# A nanobody against an Oceanospirillum thioredoxin family protein

The target was a thioredoxin family protein from Oceanospirillum.

Target sequence: MNKYIEANSLDEMNTSSGLAFLLFSTPNCGVCDALKLKLPRWSKAQGYNARFLWLDLSRFPEACSLFQVLSVPTLIVKLDRQELSRQVRHINLHLLQEQVSRSIAIWSQAD

Starting nanobody, numbered sequentially along the chain: EVQLVESGGGVVQPGGSLRLSCVASRIISDTQPMAWYRQTPGNQRDWLATIVSVRLPVYADSVKGRFTVSRDNAKNTVYLQMNSLRPEDTALYYCRDKRSGYWGQGTLVTVSS

Predicted structure:
Amino acid sequence: MNKYIEANSLDEMNTSSGLAFLLFSTPNCGVCDALKLKLPRWSKAQGYNARFLWLDLSRFPEACSLFQVLSVPTLIVKLDRQELSRQVRHINLHLLQEQVSRSIAIWSQAD
Amino acid sequence: EVQLVESGGGVVQPGGSLRLSCVASRIISDTQPMAWYRQTPGNQRDWLATIVSVRLPVYADSVKGRFTVSRDNAKNTVYLQMNSLRPEDTALYYCRDKRSGYWGQGTLVTVSS
Repeated sequence: MNKYIEANSLDEMNTSSGLAFLLFSTPNCGVCDALKLKLPRWSKAQGYNARFLWLDLSRFPEACSLFQVLSVPTLIVKLDRQELSRQVRHINLHLLQEQVSRSIAIWSQAD
Repeated sequence: EVQLVESGGGVVQPGGSLRLSCVASRIISDTQPMAWYRQTPGNQRDWLATIVSVRLPVYADSVKGRFTVSRDNAKNTVYLQMNSLRPEDTALYYCRDKRSGYWGQGTLVTVSS
């Protein structure tokens, strides 16, 4: 069963391979905690078969500048090194699905 | 590096169907993106479909509803099911591993009356 795993380094968030749902959070973020449960279940229903990593910004304040994260929750969906979608504060799963599909199409054509 | 071998091309009448296969020389992970392209003489390769995981296919508008990309990771194989074929679908069809950028050698599809 897929679930969110806490990243222990910025490199884990930056160099993840395959399809990955990267969640930036803080300890006192109830929405972030809810997303850690909701996103893997939703992703399984979509068939995304992805890795789920979250980072505690209080432990890694450098992540704000490195990943351009300004608030929590921030969700970045990547395929290898390619960012497919980024959503901040208010996560819209329908929009997420559309953004992922569109980014894959653009990436496929740009080659 | 990955070697990709396409097969299943041939001659078919308009309205017919073909299923193309792309076999990879090493194990393809569930999330390794694989894609299909086609090329006609004098033109650039056109993107048709990309499949990231078993249930994450994405299609070009020109083939949506007629073509279906799928994968069988146990067989290291990606498929392109082509239905309702038209003469303008005549092309050399290529499989590509989007992670490595490697192309196969292609399989020819001819749709003729």

All structures and binding outcomes here were predicted computationally, and none was measured.

## The CDR2 loop

Step 1. There was reason to expect that V54A made binding to the target stronger. Neither valine nor alanine at this CDR2 position held a steady contact with the target, so the contacts did not explain the gain. The variant became the baseline.

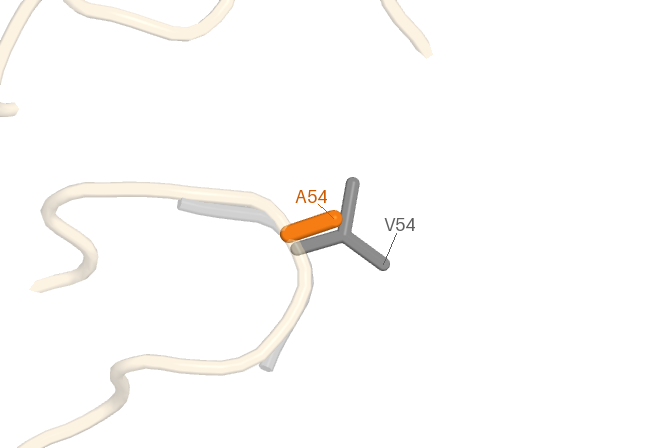
V54A in close-up, with no target residue near enough to draw; close-ups show old side chains in gray, new ones in orange and target residues in blue. Here and below, any dashes link polar atoms that lie close in one sampled model; a bond that most other predictions lack is treated as absent in the text.

Step 2. Given L56F/P57A, the variant was expected to bind far better than the baseline. L56 had rested against target Y48 and I104, and F56 kept both while also reaching V100. The larger aromatic ring plausibly covered this hydrophobic patch more fully. Position 57 made no steady contact before or after, although losing proline may have freed the backbone, and binder S53 gained a hydrogen bond to the backbone of target G47. Neither mutation could be credited alone. Both joined V54A in the baseline.

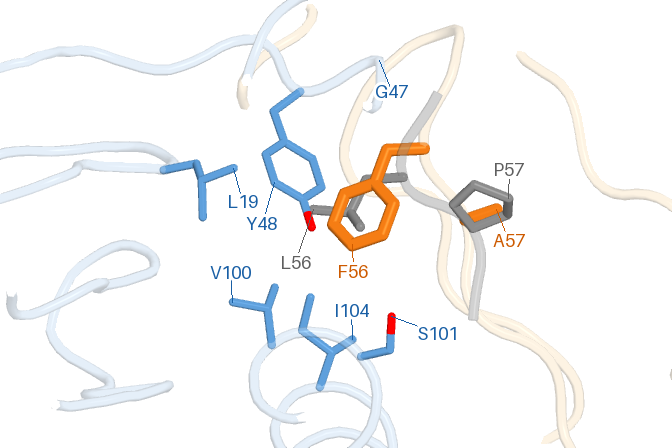
L56F/P57A with target G47, Y48, V100 and I104.

Step 3. Next came S53I/R55Y, which badly hurt predicted binding. In the baseline, S53 hydrogen-bonded to target G47 and R55 lay against the same residue. The variant could not be placed reliably on the target. Isoleucine has no hydroxyl to offer a backbone, a possible cause, but the tyrosine may also have fitted poorly. The baseline stood.

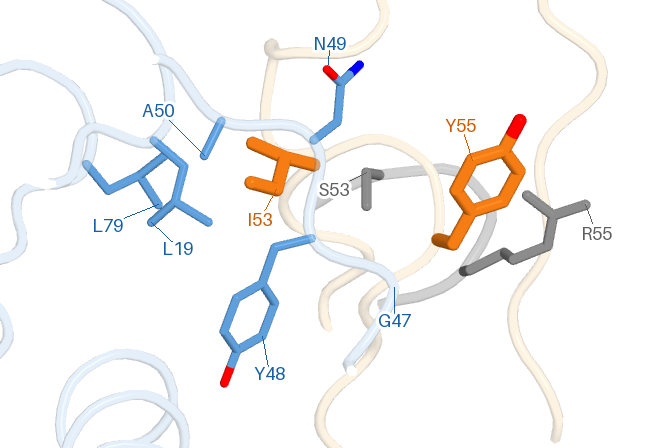
S53I/R55Y laid onto the earlier design's pose, near target G47, Y48 and N49.

## Contacts with the G47–N49 loop and the target's tail

Step 4. There was reason to expect that D30S/S53D made binding much weaker. In CDR1, D30 had hydrogen-bonded to target N49, whereas S30 made no lasting contact. D53 leaned on N49 and lost serine's bond to the G47 backbone. New hydrogen bonds from binder K98 to the backbone of target W107 and A110 apparently did not compensate, and the pair was dropped.

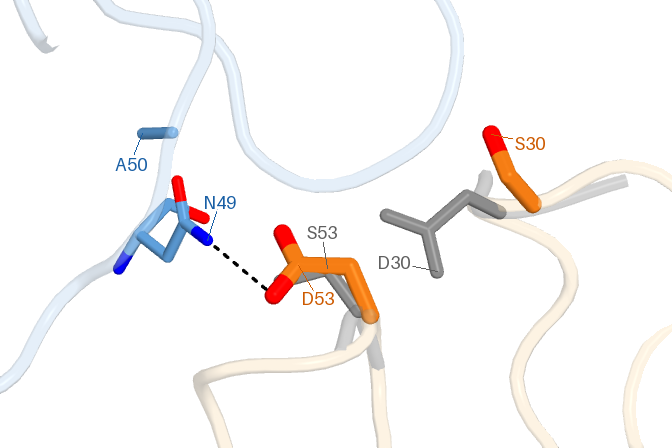
D30S/S53D by target N49 and A50, with the old binder laid onto the new pose.

Step 5. With S53N/R96P, the variant was expected to fall far short of the baseline. N53, like aspartate, touched target N49 instead of bonding to G47. In CDR3, R96 had formed a salt bridge with D111, the last residue of the target sequence, and proline offered no steady contact. Binder K98 gained a bond to the backbone of target A110. Either loss could have driven the decline, and neither mutation was kept.

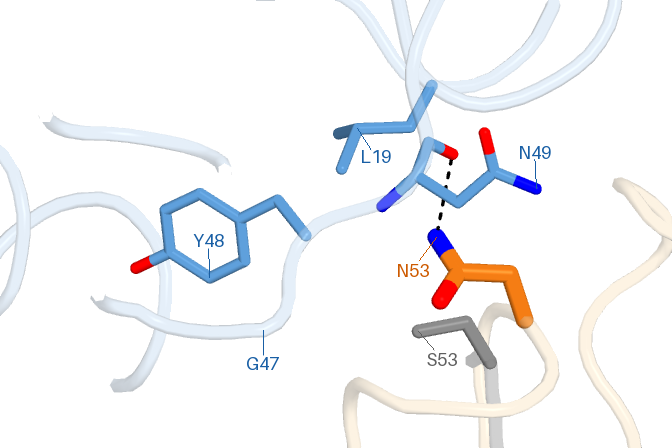
S53N near target L19, G47, Y48 and N49.

Step 6. Then came D30Q/F56T, which sharply reduced predicted binding and left no trustworthy model of the complex. It altered both the hydrogen-bond partner of target N49 and the ring covering Y48, V100 and I104. Threonine was probably too small and polar for that patch, though its effect was not separated from that of Q30. The baseline was unchanged.

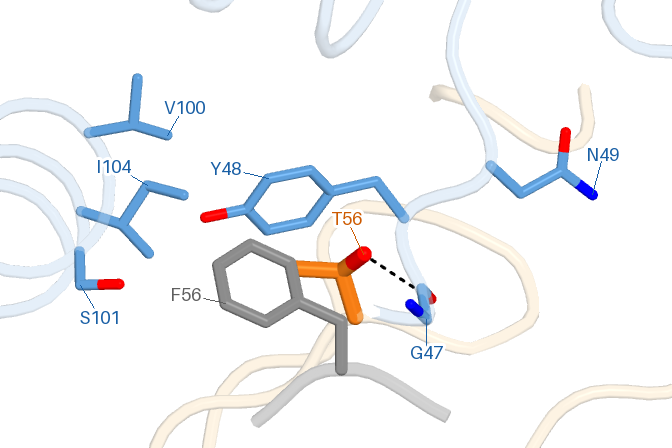
F56T facing target Y48, V100 and I104.

Step 7. There was reason to expect that R96Y alone made binding much weaker. Arginine had lain against target D111 and paired with its charge, while tyrosine found no steady partner. Binder K98 picked up a hydrogen bond to the backbone of target W107. Together with step 5, this suggested that position 96 needed a positive charge, which a large neutral side chain could not replace. R96 stayed.

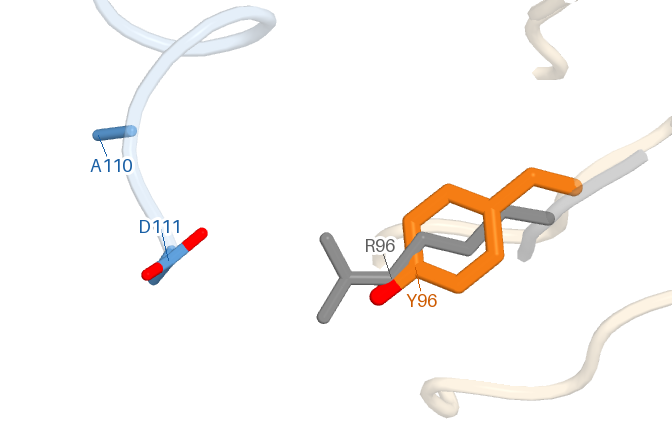
R96Y beside target A110 and D111.

## The C-terminal helix and its surroundings

Step 8. Given V58Q/K98V, the variant was expected to bind far worse than the baseline. V58 in CDR2 had sat against S101 and I104 of the target helix. K98 in CDR3 had lain along target W107 and formed a salt bridge with D111. No dependable binding geometry emerged for the variant. A polar group beside I104, the lost charge, or both may have been responsible, and the pair was discarded.

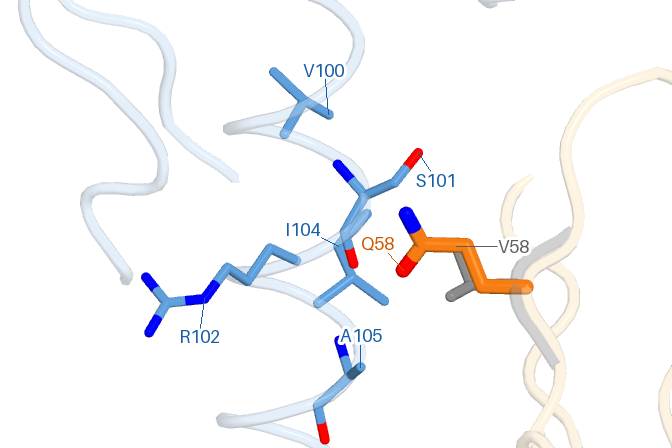
V58Q laid onto the earlier design's pose, near target S101, I104 and A105.

Step 9. R55K/R99S followed, and it left predicted binding about the same. K55 touched target G47 just as arginine had. In CDR3, the salt bridge from R99 to target D80 gave way to a hydrogen bond from S99. Both contacts survived in some form, which may explain the tolerance and suggested that this salt bridge was replaceable. With no clear gain, the baseline was retained.

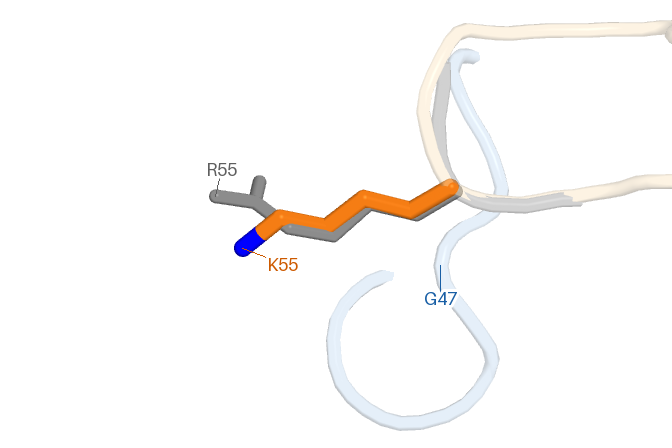
R55K next to target G47.

Step 10. There was reason to expect that R55S/F56L made binding much weaker. These CDR2 residues had covered target G47 and the Y48, V100 and I104 patch, and the variant's placement was uncertain. Leucine had supported an interface in the starting design, so it was not excluded in itself. Shrinking both neighbors, now beside A57, may have removed too much contact. Neither was carried forward.

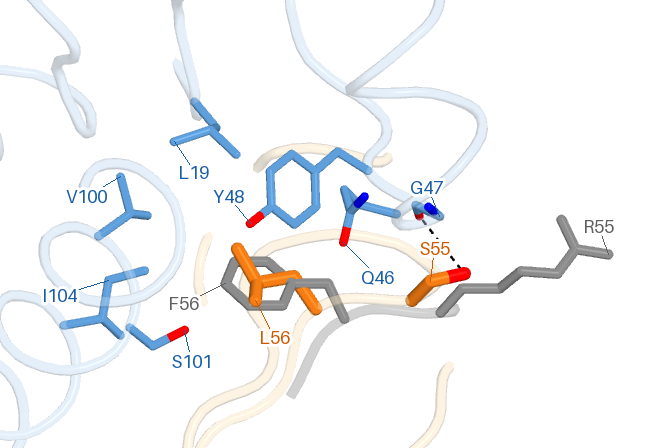
R55S/F56L with target G47, Y48, V100 and I104.

Step 11. With V52N, the variant was expected to fall well below the baseline in binding. V52 in CDR2 had nestled between target L79 and I104. Asparagine instead hydrogen-bonded to D80 and touched W107, and the whole nanobody shifted. Binder W47 and T50 gained bonds to the backbone of target S108, and T50 met W107. However, binder D30 lost its bond to target N49, P33 left L79, and Y37 lost its bond to S108. A polar amide seemed ill suited to valine's hydrophobic site, and V52 was kept.

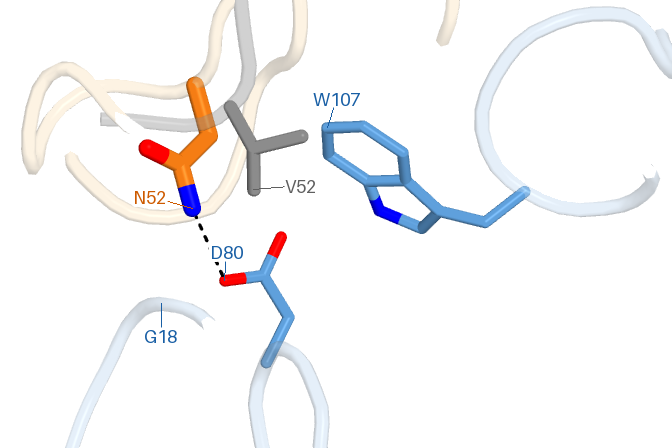
V52N with target G18, D80 and W107, the old binder laid onto the new pose.

Step 12. Next was T50I/R55S, which hurt predicted binding. T50 in CDR2 had touched target I104 and hydrogen-bonded to S108. Isoleucine contacted I104, W107 and S108 but could not make that bond. S55 still met target G47, while binder F56 reached L19 and K98 bonded to the W107 backbone. The added contact may not have repaid the lost hydroxyl, although R55S could have contributed. The baseline held.

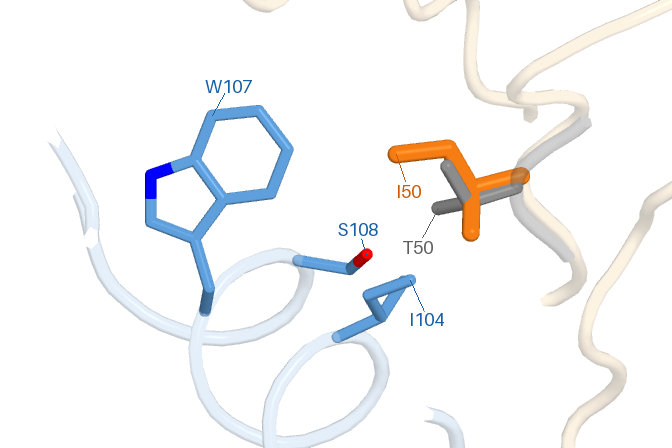
T50I against target I104, W107 and S108.

Step 13. There was reason to expect that T50G made binding much weaker, and the variant had no well-defined position on the target. Glycine removed both the contact with target I104 and the hydroxyl for S108, and may also have loosened the binder's backbone. This single mutation showed that position 50 mattered in the predictions, so threonine stayed.

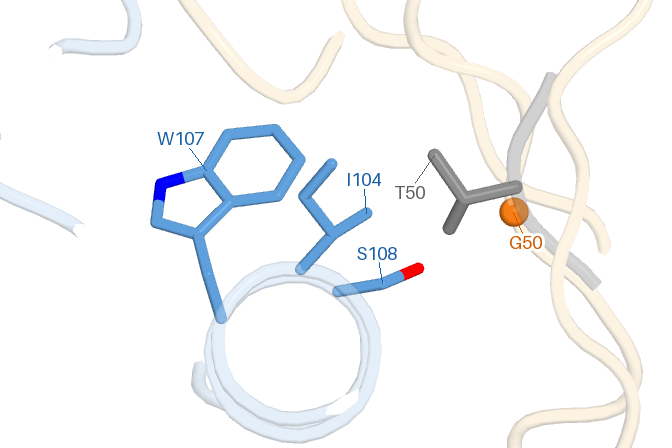
T50G opposite target I104, W107 and S108.

Step 14. Given V52I/V58T, the variant was expected to trail the baseline by a wide margin in binding. Both valines had flanked target I104, with V52 also touching L79 and V58 touching S101. Although the mutations were conservative, the complex could not be modelled with confidence. An extra carbon at 52 may have crowded the site, or a hydroxyl at 58 may have been awkward to bury. Both were dropped.

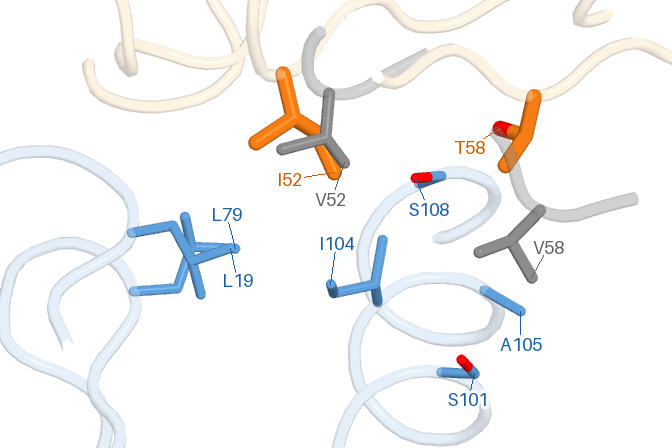
V52I/V58T among target L79, S101, I104 and A105.

## The Y48 patch and nearby surface

Step 15. Then came F56G, which greatly weakened predicted binding and gave no reliable placement. Removing the side chain would have uncovered target Y48, V100 and I104. As the only mutation, it supported the inference that hydrophobic bulk at 56 anchored CDR2, though glycine's flexibility could also have played a part. F56 remained.

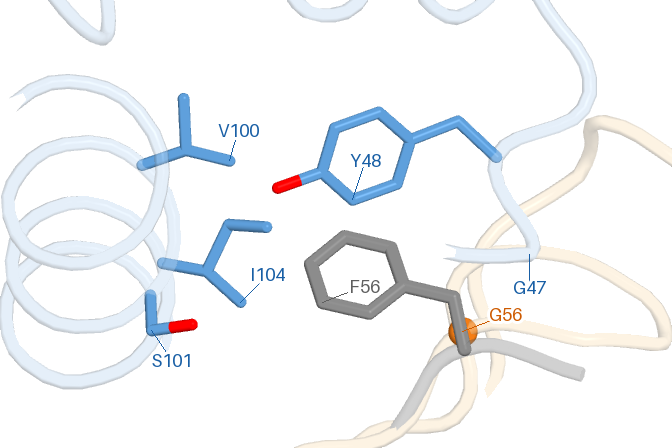
F56G laid onto the earlier design's pose, facing target Y48, V100 and I104.

Step 16. There was reason to expect that R55G/F56Y made binding much weaker. Again, no credible complex was predicted. Tyrosine preserved the ring but added a hydroxyl at the hydrophobic patch, while glycine removed the side chain lying against target G47. Either could have unsettled the loop, so tyrosine was not ruled out by itself. The baseline was kept.

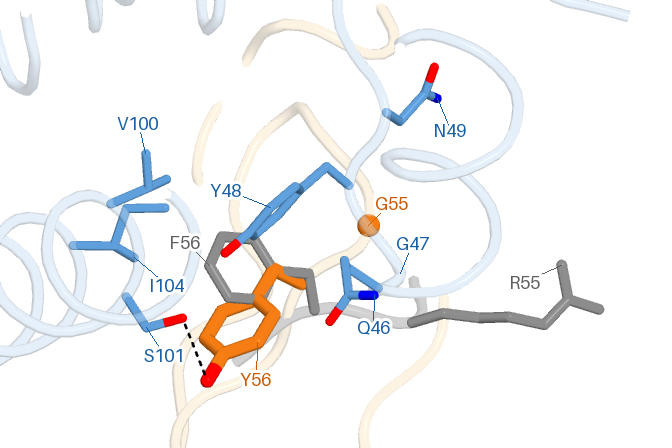
R55G/F56Y near target G47, Y48, V100 and I104.

Step 17. With T31R/T50A, the variant was expected to bind far less well than the baseline, and its position on the target was unresolved. T31 in CDR1 had only grazed target G18 and N49, and a long arginine might have crowded that edge. Alanine at 50, like glycine and isoleucine, lacked the hydroxyl for target S108. The effects were not separable, and neither mutation was kept.

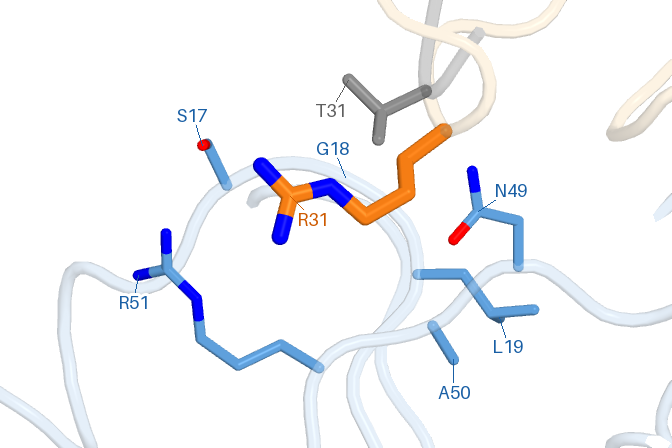
T31R near target G18, L19 and N49.

## The interface as a whole

The best design was the baseline from step 2, carrying V54A/L56F/P57A. Its interface was modelled with confidence, and it was predicted to bind far better than the starting nanobody.

Final sequence: EVQLVESGGGVVQPGGSLRLSCVASRIISDTQPMAWYRQTPGNQRDWLATIVSARFAVYADSVKGRFTVSRDNAKNTVYLQMNSLRPEDTALYYCRDKRSGYWGQGTLVTVSS

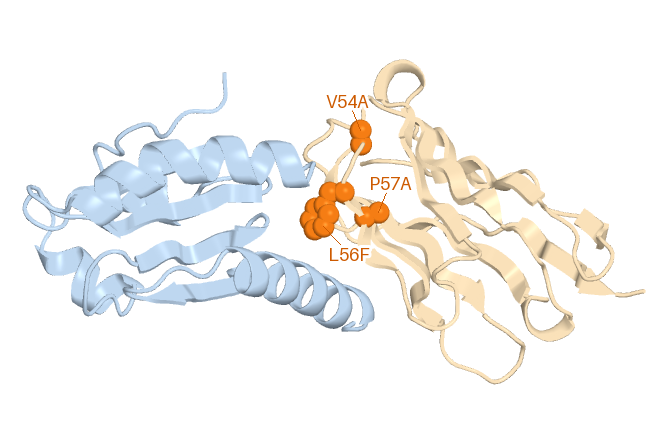
The final complex, with the target in pale blue, the binder in pale orange and the side chains that differ from the start as orange spheres.

The predictions favored a close hydrophobic fit around target I104. That meant a large nonpolar side chain at binder position 56, with phenylalanine in the best design covering Y48, V100 and I104, and compact valines at 52 and 58. Binder P33 against target L79 and W107, and framework W47 against A105, S108 and Q109, extended this surface, though neither was varied.

Around that core, the predictions favored small hydroxyl side chains, T50 for target S108 and S53 for the G47 backbone, along with D30 for N49. Evidence for S53 and D30 came only from paired mutations. The untested framework Y37 also bonded to the S108 backbone. Target D111 appeared to want positive charge, most clearly from R96, with K98 alongside. Alanine was preferred to valine at 54 for reasons the contacts did not show, and positions 55 and 99 tolerated lysine and serine together.

The predictions argued against stripping the side chain at 50 or 56, putting a polar amide at 52, and giving up the charge at 96. New hydrogen bonds elsewhere did not rescue variants that had lost these established contacts.